Mutating a minibinder against ribosomal RNA large subunit methyltransferase I

The target is ribosomal RNA large subunit methyltransferase I from the Terrabacteria group, possibly a single domain of it.

Target sequence: MDVENGQKTGFFLDQKYNRLAAAKIARGKRVLDCFTHTGSFALNAAKAGAAHVTAVDVSAAAVELARANAEKNGLTGKMDFVCADVFDLLPQLMEQHASYDMIILDSPAFTKSRKTIAGAERGYKTINYNAMKLLPRGGYLATCSCSHFMPSELFEKMLLSAARDAGVALKLIEARRQSPDHPTLMHVPETDYLKFYLFQIV

Starting minibinder: QEPMTEEEYYEYIRWLFYRFFRAGRRGRNGDSFDGGYDFPDPDDDDLDDDDFDPETIEQFRRARRRARANLRAFLRQ

Predicted structure:
Amino acid sequence: MDVENGQKTGFFLDQKYNRLAAAKIARGKRVLDCFTHTGSFALNAAKAGAAHVTAVDVSAAAVELARANAEKNGLTGKMDFVCADVFDLLPQLMEQHASYDMIILDSPAFTKSRKTIAGAERGYKTINYNAMKLLPRGGYLATCSCSHFMPSELFEKMLLSAARDAGVALKLIEARRQSPDHPTLMHVPETDYLKFYLFQIV
Amino acid sequence: QEPMTEEEYYEYIRWLFYRFFRAGRRGRNGDSFDGGYDFPDPDDDDLDDDDFDPETIEQFRRARRRARANLRAFLRQ
């Protein structure tokens, strides 16, 4: 079941297949969902058989909604819900030597213009680098960008830079775009806005 | 009770970048990426693009204070 209650934009709806791809990997794993919103990725992971899911959002309202959605689906027994800022969370989890098998970074757009691309790149790199450091070898990283101002080439370059600095390699398991209802057109950069990558840390 | 919209998340993240840049010097003196907060350089135009009204700033401050307290409680489990 796809638990998307409370989502407001077409961007969230066009991630249906991305959520299912992440859920398939999540079976038996300890999963951290860092921008849970309504709990969409977290609940699909728990439903698919994750051993445990920690669902995180800086918005208390989002966390409460994600908890309510989990209750409706009978999934709270294997989930924690945390109101936290991911930029604080990930370094502190590393300090505590917390153990996760999979991290999901369904981050919001960090840029809506060309003027803010450099700042967005640093924001994306910070969370991806920290996730890579937190995950063990063999762990999984699902990471997204949903802005056409962050083209896939730049996002991929950021990911490679983060991996190099973290001292890891990334095995690409799956790369996806928006759902078939919102297709990417080659050579039309404005239609290439949703990037979803699923990696294994090597 | 409604979760933040994508636009509200964007504004929160922009405010967070601006606030940390103004308040801290994390990562500015390092030669390599160290995994702490490493927000944009103060010469980045992004930091000066938009005004935040006082009510919005206070909303963001409350959200962040709540999140930090909750994180500390979670880490102590």

Every structure here is computed, and every verdict on binding rests on a prediction of the interface, not on a measurement.

1. We begin with E6D, F33R, G35R and D49S, which together are predicted to be neutral. In the binder's long loop, Phe33 lies against target Lys125, Thr126, Tyr129 and Asp165, and the Gly35 backbone hydrogen-bonds to target Asn130. Neither arginine keeps a lasting contact, while positions 6 and 49 hardly engage the target either way. The binder resettles, bringing its Leu16 to target Asp85 and its Phe20 to target Arg122 and Gly123, which may offset the loss. The starting design remains the incumbent.

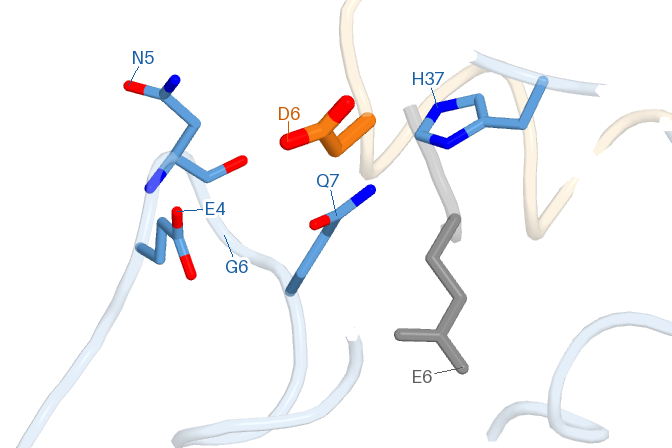
E6D near target Gln7 and His37, with the old binder laid onto the new pose; old side chains are gray, new ones orange and target residues blue. In every panel, a dashed line is a polar contact in that particular model; only those that persist from model to model count as bonds in the text.

2. Next come P3E, Y10K, G35D and A67T, and the design underperforms in silico. The mutations put charges where binder Pro3 meets target Ala62 and Leu65, where Tyr10 meets target Thr111 and Lys112, and at loop position 35. In helix 2, a polar, β-branched threonine replaces the alanine facing target Cys83 and Ala84. The model cannot place this binder reliably, so we cannot say which change hurts. None is kept.

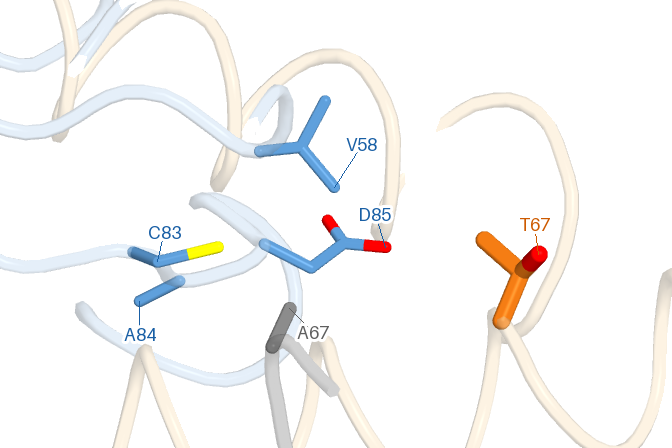
A67T laid onto the earlier design's pose, beside target Val58, Cys83, Ala84 and Asp85.

3. With D38Q, D46N, A67I and L71F, we get a poorer predicted binder. The two loop aspartates have no lasting target partners, which directs suspicion to helix 2. There, β-branched isoleucine suits a helix less well than alanine, and phenylalanine may crowd the spot Leu71 occupies against target Ala84, Asp88 and Leu89. Without a dependable pose this is conjecture, and the incumbent stands.

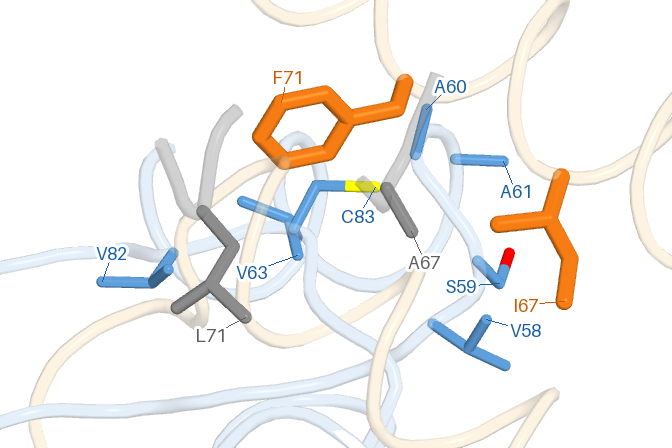
A67I and L71F laid onto the earlier design's pose, with target Val58, Ala60, Val82 and Cys83.

4. The design carrying P3G, F39P, A67L and F74W comes out far ahead in the prediction. In helix 2, Leu67 keeps alanine's contacts with target Cys83 and Ala84 and also reaches Val58. Trp74 still covers target Val82 and extends to Thr54 and Leu93. Binder Gly3 and Pro39 only graze the target, but as the binder shifts, its Met4 pairs backbones with target Val58 and its Tyr9 hydrogen-bonds to target Asp85. Fuller coverage of nonpolar surface is a plausible explanation, though no mutation is isolated. All four pass into the new incumbent.

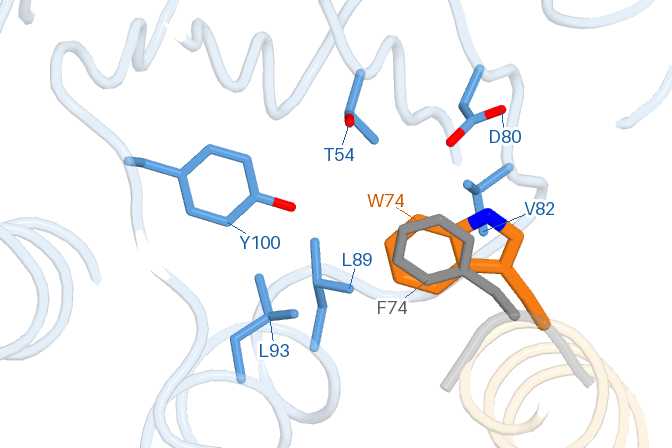
F74W among target Thr54, Asp80, Val82, Leu89, Leu93 and Tyr100.

5. Now we try F33Y, Y37G, P39I and N70Y, a set predicted to be strongly deleterious. In the loop, it adds a hydroxyl to Phe33 near target Glu121, Arg122 and Lys125, removes the Tyr37 ring from target Tyr129, and gives up proline's rigidity. In helix 2, it replaces Asn70, which hydrogen-bonds to the backbone of target Cys83. Any of these could matter, and no reliable pose emerges to separate them. We keep design 4.

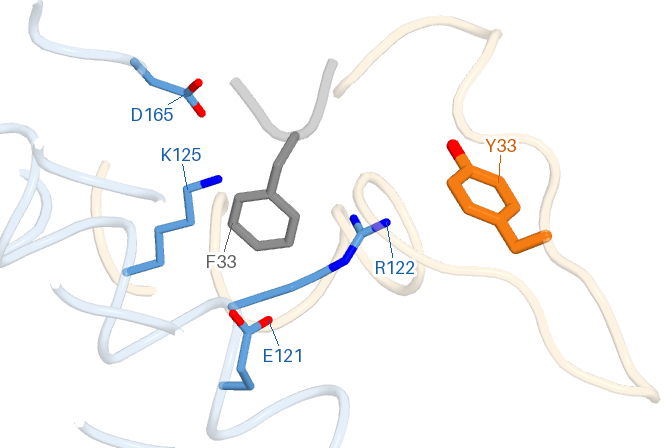
F33Y laid onto the earlier design's pose, near target Glu121, Arg122, Lys125 and Asp165.

6. The single mutation F21A outperforms the incumbent in silico. Phe21, in helix 1, rests against target Arg122; alanine makes no lasting contact, while binder Phe33 picks up target Tyr129. Perhaps the smaller side chain lets the loop settle, although the contacts do not establish this. Touching the target, it seems, does not make a residue useful. Ala21 is carried forward.

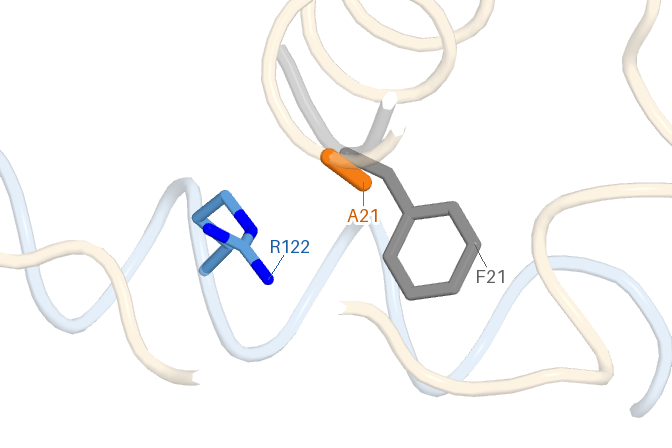
F21A beside target Arg122.

7. Combining I13L, F33L, Y37F and L75R gives a much poorer predicted binder. Ile13 in helix 1 sits against target Phe87 and Phe110, where even an isomer might fit differently. The loop loses the Phe33 ring beside target Tyr129 and the Tyr37 hydroxyl, and a charge replaces Leu75 beside target Gln92 and Gln96. The binder's placement is too uncertain to assign blame, and design 6 stays.

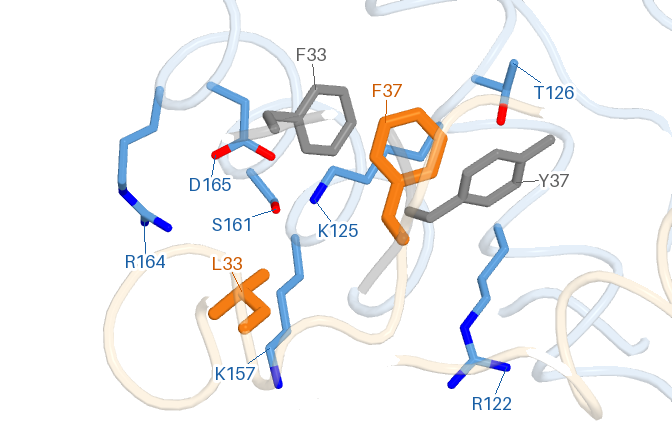
Y37F and F33L, with target Arg122, Lys125, Thr126 and Asp165.

8. For Y10F, F17D, F33L and L75I, the design comes out far behind in the prediction. In helix 1, Phe10 lacks the hydroxyl for tyrosine's hydrogen bond to the target Lys112 backbone, and loses its hold. Phe17 lies against target Phe87, Gly119, Arg122 and Gly123, whereas Asp17 meets only Thr116. Leu33 disengages too, though Ile75 keeps leucine's partners. Trading a ring for a carboxylate on a largely nonpolar patch is a likely cost, but it is not tested alone. We discard the set.

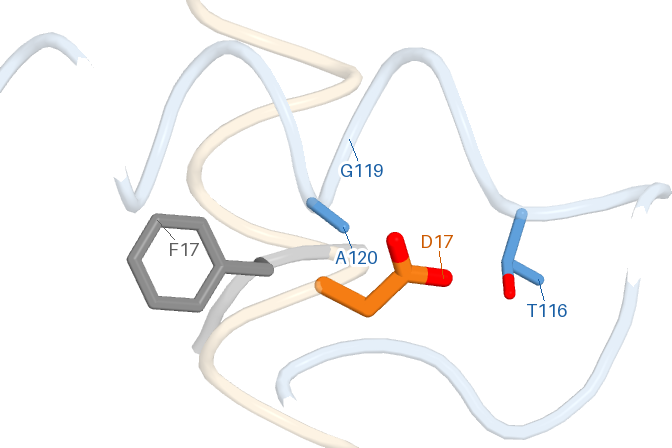
F17D near target Thr116, Gly119 and Ala120, with the old binder laid onto the new pose.

9. M4K, by itself, is predicted to be deleterious. Near the binder's N-terminus, Met4 leans on target Val58 and hydrogen-bonds to it backbone to backbone. Lysine keeps neither interaction, and in the altered pose binder Tyr9 leaves target Asp85. We can infer that a nonpolar side chain helps hold this stretch of backbone in place. Met4 stays for now.

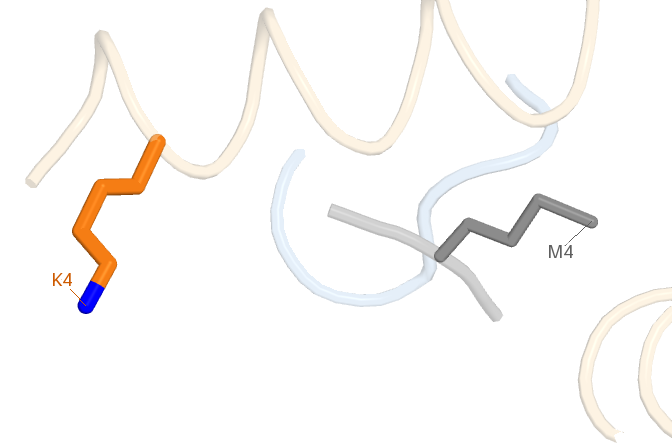
M4K, with the old binder laid onto the new pose and no target residue near enough to draw.

10. We turn to Y9H, G36E, D44Q and W74Y, and this design underperforms badly in silico. Tyr9 contacts target Val58 and Phe87 and hydrogen-bonds to Asp85; the shorter histidine meets only Ser59. Tyr74 retains tryptophan's hydrogen bond to target Asp80 and its contact with Val82, but misses Thr54 and Leu93. The two loop positions barely engage the target. Both helices thus lose coverage, which may explain the drop, and the incumbent is unchanged.

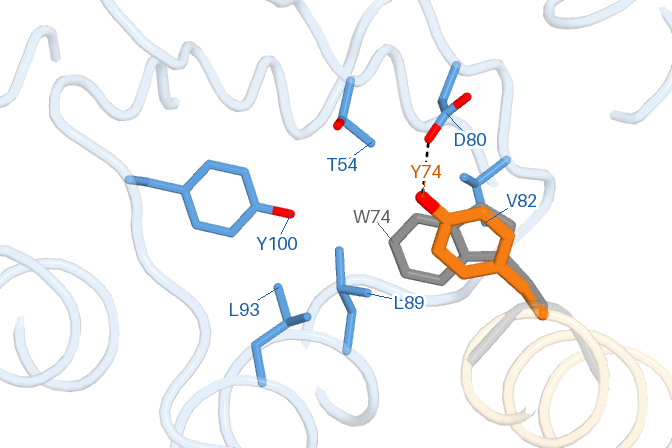
W74Y among target Thr54, Asp80, Val82, Leu89, Leu93 and Tyr100.

11. G35Y alone makes a poorer predicted binder. Where the loop glycine just brushes the target, tyrosine lies against Lys125, Thr126, Tyr129 and Asp165 and hydrogen-bonds to that aspartate. But the binder moves, with Tyr10 leaving target Thr111 and Tyr12 taking over from Tyr9 at target Asp85. The local gain may come at the expense of helix 1's seating or of glycine's backbone freedom. We retain Gly35.

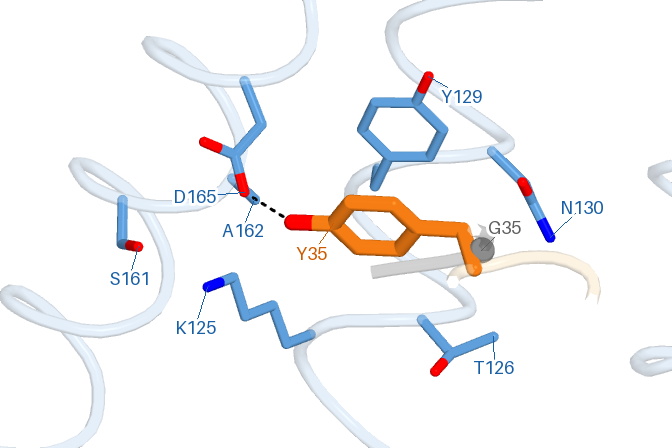
G35Y with target Lys125, Thr126, Tyr129, Asn130 and Asp165.

12. Next is L67Q, which is predicted to be strongly deleterious. Leu67 in helix 2 covers target Val58, Cys83 and Ala84, and with glutamine the model finds no convincing placement. The two side chains are similar in size, so the likely problem is a polar amide on a nonpolar patch. This isolated change is our clearest evidence about position 67, and leucine stays.

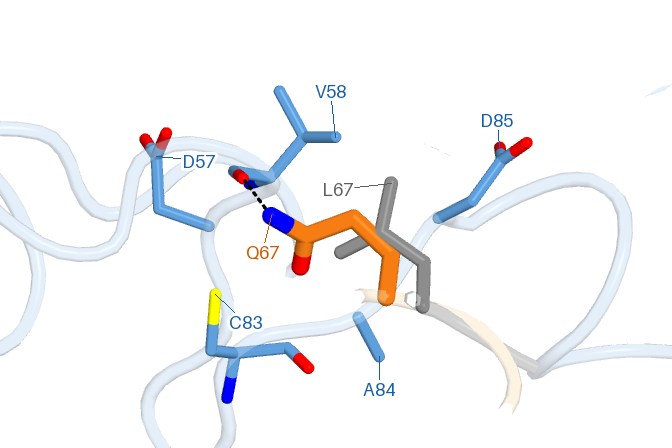
L67Q beside target Asp57, Val58, Cys83, Ala84 and Asp85.

13. With R25W, the design falls far behind in the prediction. Arg25 in helix 1 only skims target Arg122, while tryptophan lies against Arg122 and Lys125 and hydrogen-bonds to Thr126. Elsewhere, binder Met4 loses its backbone bond to target Val58, and Tyr12 again replaces Tyr9 at target Asp85. As at position 35, added bulk on this flank seems to disturb the rest of the interface. Design 6 remains the incumbent.

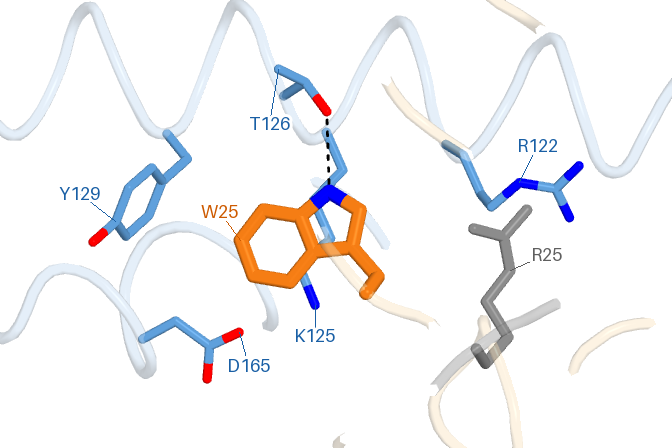
R25W near target Arg122, Lys125 and Thr126, with the old binder laid onto the new pose.

14. The mutations M4L, Y9R, L16R and F20I together give a better predicted binder. Leu4 keeps nonpolar contact with target Val58, and its backbone now hydrogen-bonds to Ser59 and Ala60. In helix 1, Arg9 trades tyrosine's bond to target Asp85 for a salt bridge with Asp57. Arg16, replacing an unengaged leucine, forms salt bridges with target Asp85 and Asp88 and lies against Phe87. Ile20 also reaches Phe87, with its backbone bonded to target Arg122. In the adjusted pose, binder Tyr12 engages target Val58 and Asp85, while Tyr10 loses its bond to target Lys112. Matching arginines to aspartates is an attractive explanation, but the credit belongs to the set, which becomes the incumbent.

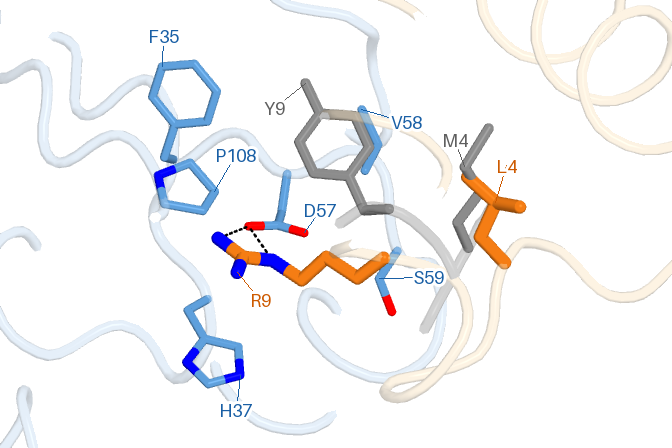
Y9R and M4L near target His37, Asp57, Val58 and Ser59, with the old binder laid onto the new pose.

15. G27V is predicted to be neutral. Neither glycine nor valine makes lasting contact with the target from this loop position, which is consistent with the lack of effect. We stay with design 14.

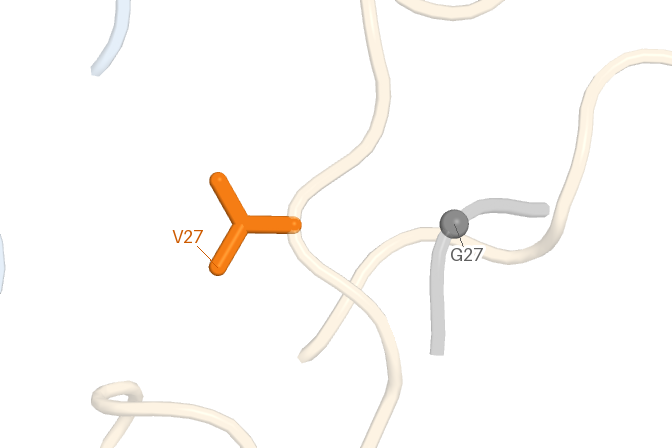
G27V, with the old binder laid onto the new pose and no target residue within drawing range.

16. Y12K underperforms the incumbent by a wide margin in silico. Tyr12 in helix 1 rests on target Val58 and Asp85 and hydrogen-bonds to the aspartate. Lysine might seem a natural partner for Asp85, yet it makes no lasting contact, and the binder adopts a different pose. The site probably needs tyrosine's combination of ring and hydroxyl, and positive charge alone does not substitute. We keep Tyr12.

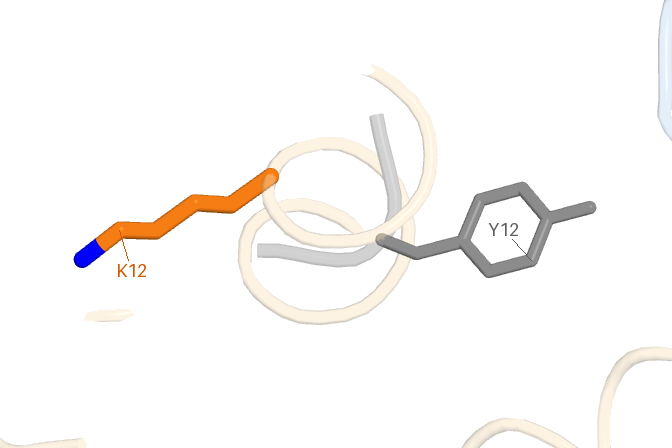
Y12K, with the old binder laid onto the new pose and no target residue close enough to show.

The best overall is design 14, a far better predicted binder than the start, with a confidently modelled interface. It carries P3G, M4L, Y9R, L16R, F20I, F21A, F39P, A67L and F74W.

Final sequence: QEGLTEEERYEYIRWRFYRIARAGRRGRNGDSFDGGYDPPDPDDDDLDDDDFDPETIEQFRRARRRLRANLRAWLRQ

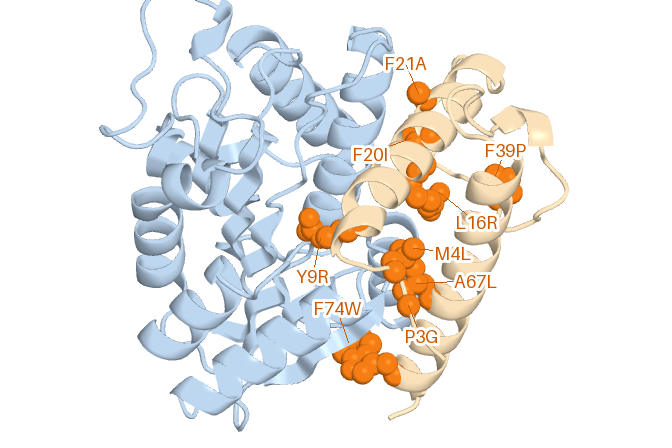
The final complex, with the target pale blue, the binder pale orange and side chains that differ from the start as orange spheres.

So what does this target want? The predictions favor covering the surface around its Val58, Cys83, Ala84 and Asp85. Single mutations support leucine at binder position 67, tyrosine at 12 and a nonpolar side chain at 4, along with alanine in place of phenylalanine at 21.

On evidence from grouped mutations, they also favor tryptophan at binder position 74, spanning target Thr54, Val82 and Leu93, and arginines at 9 and 16, facing target Asp57, Asp85 and Asp88. Binder Ile13, Phe17 and Ile20 cover the nonpolar region around target Phe35, Phe87, Pro108 and Phe110, while Leu71 and Leu75 extend helix 2's contact toward target Leu89 and Gln96. These look worth keeping, though none is tested alone.

The predictions disfavor lysine at binder positions 4 and 12, a polar side chain at 67, and large aromatics at 25 or 35, beside target Lys125 and Thr126. Those aromatics make new contacts and still lower predicted binding, so judge each mutation by what happens to the whole interface.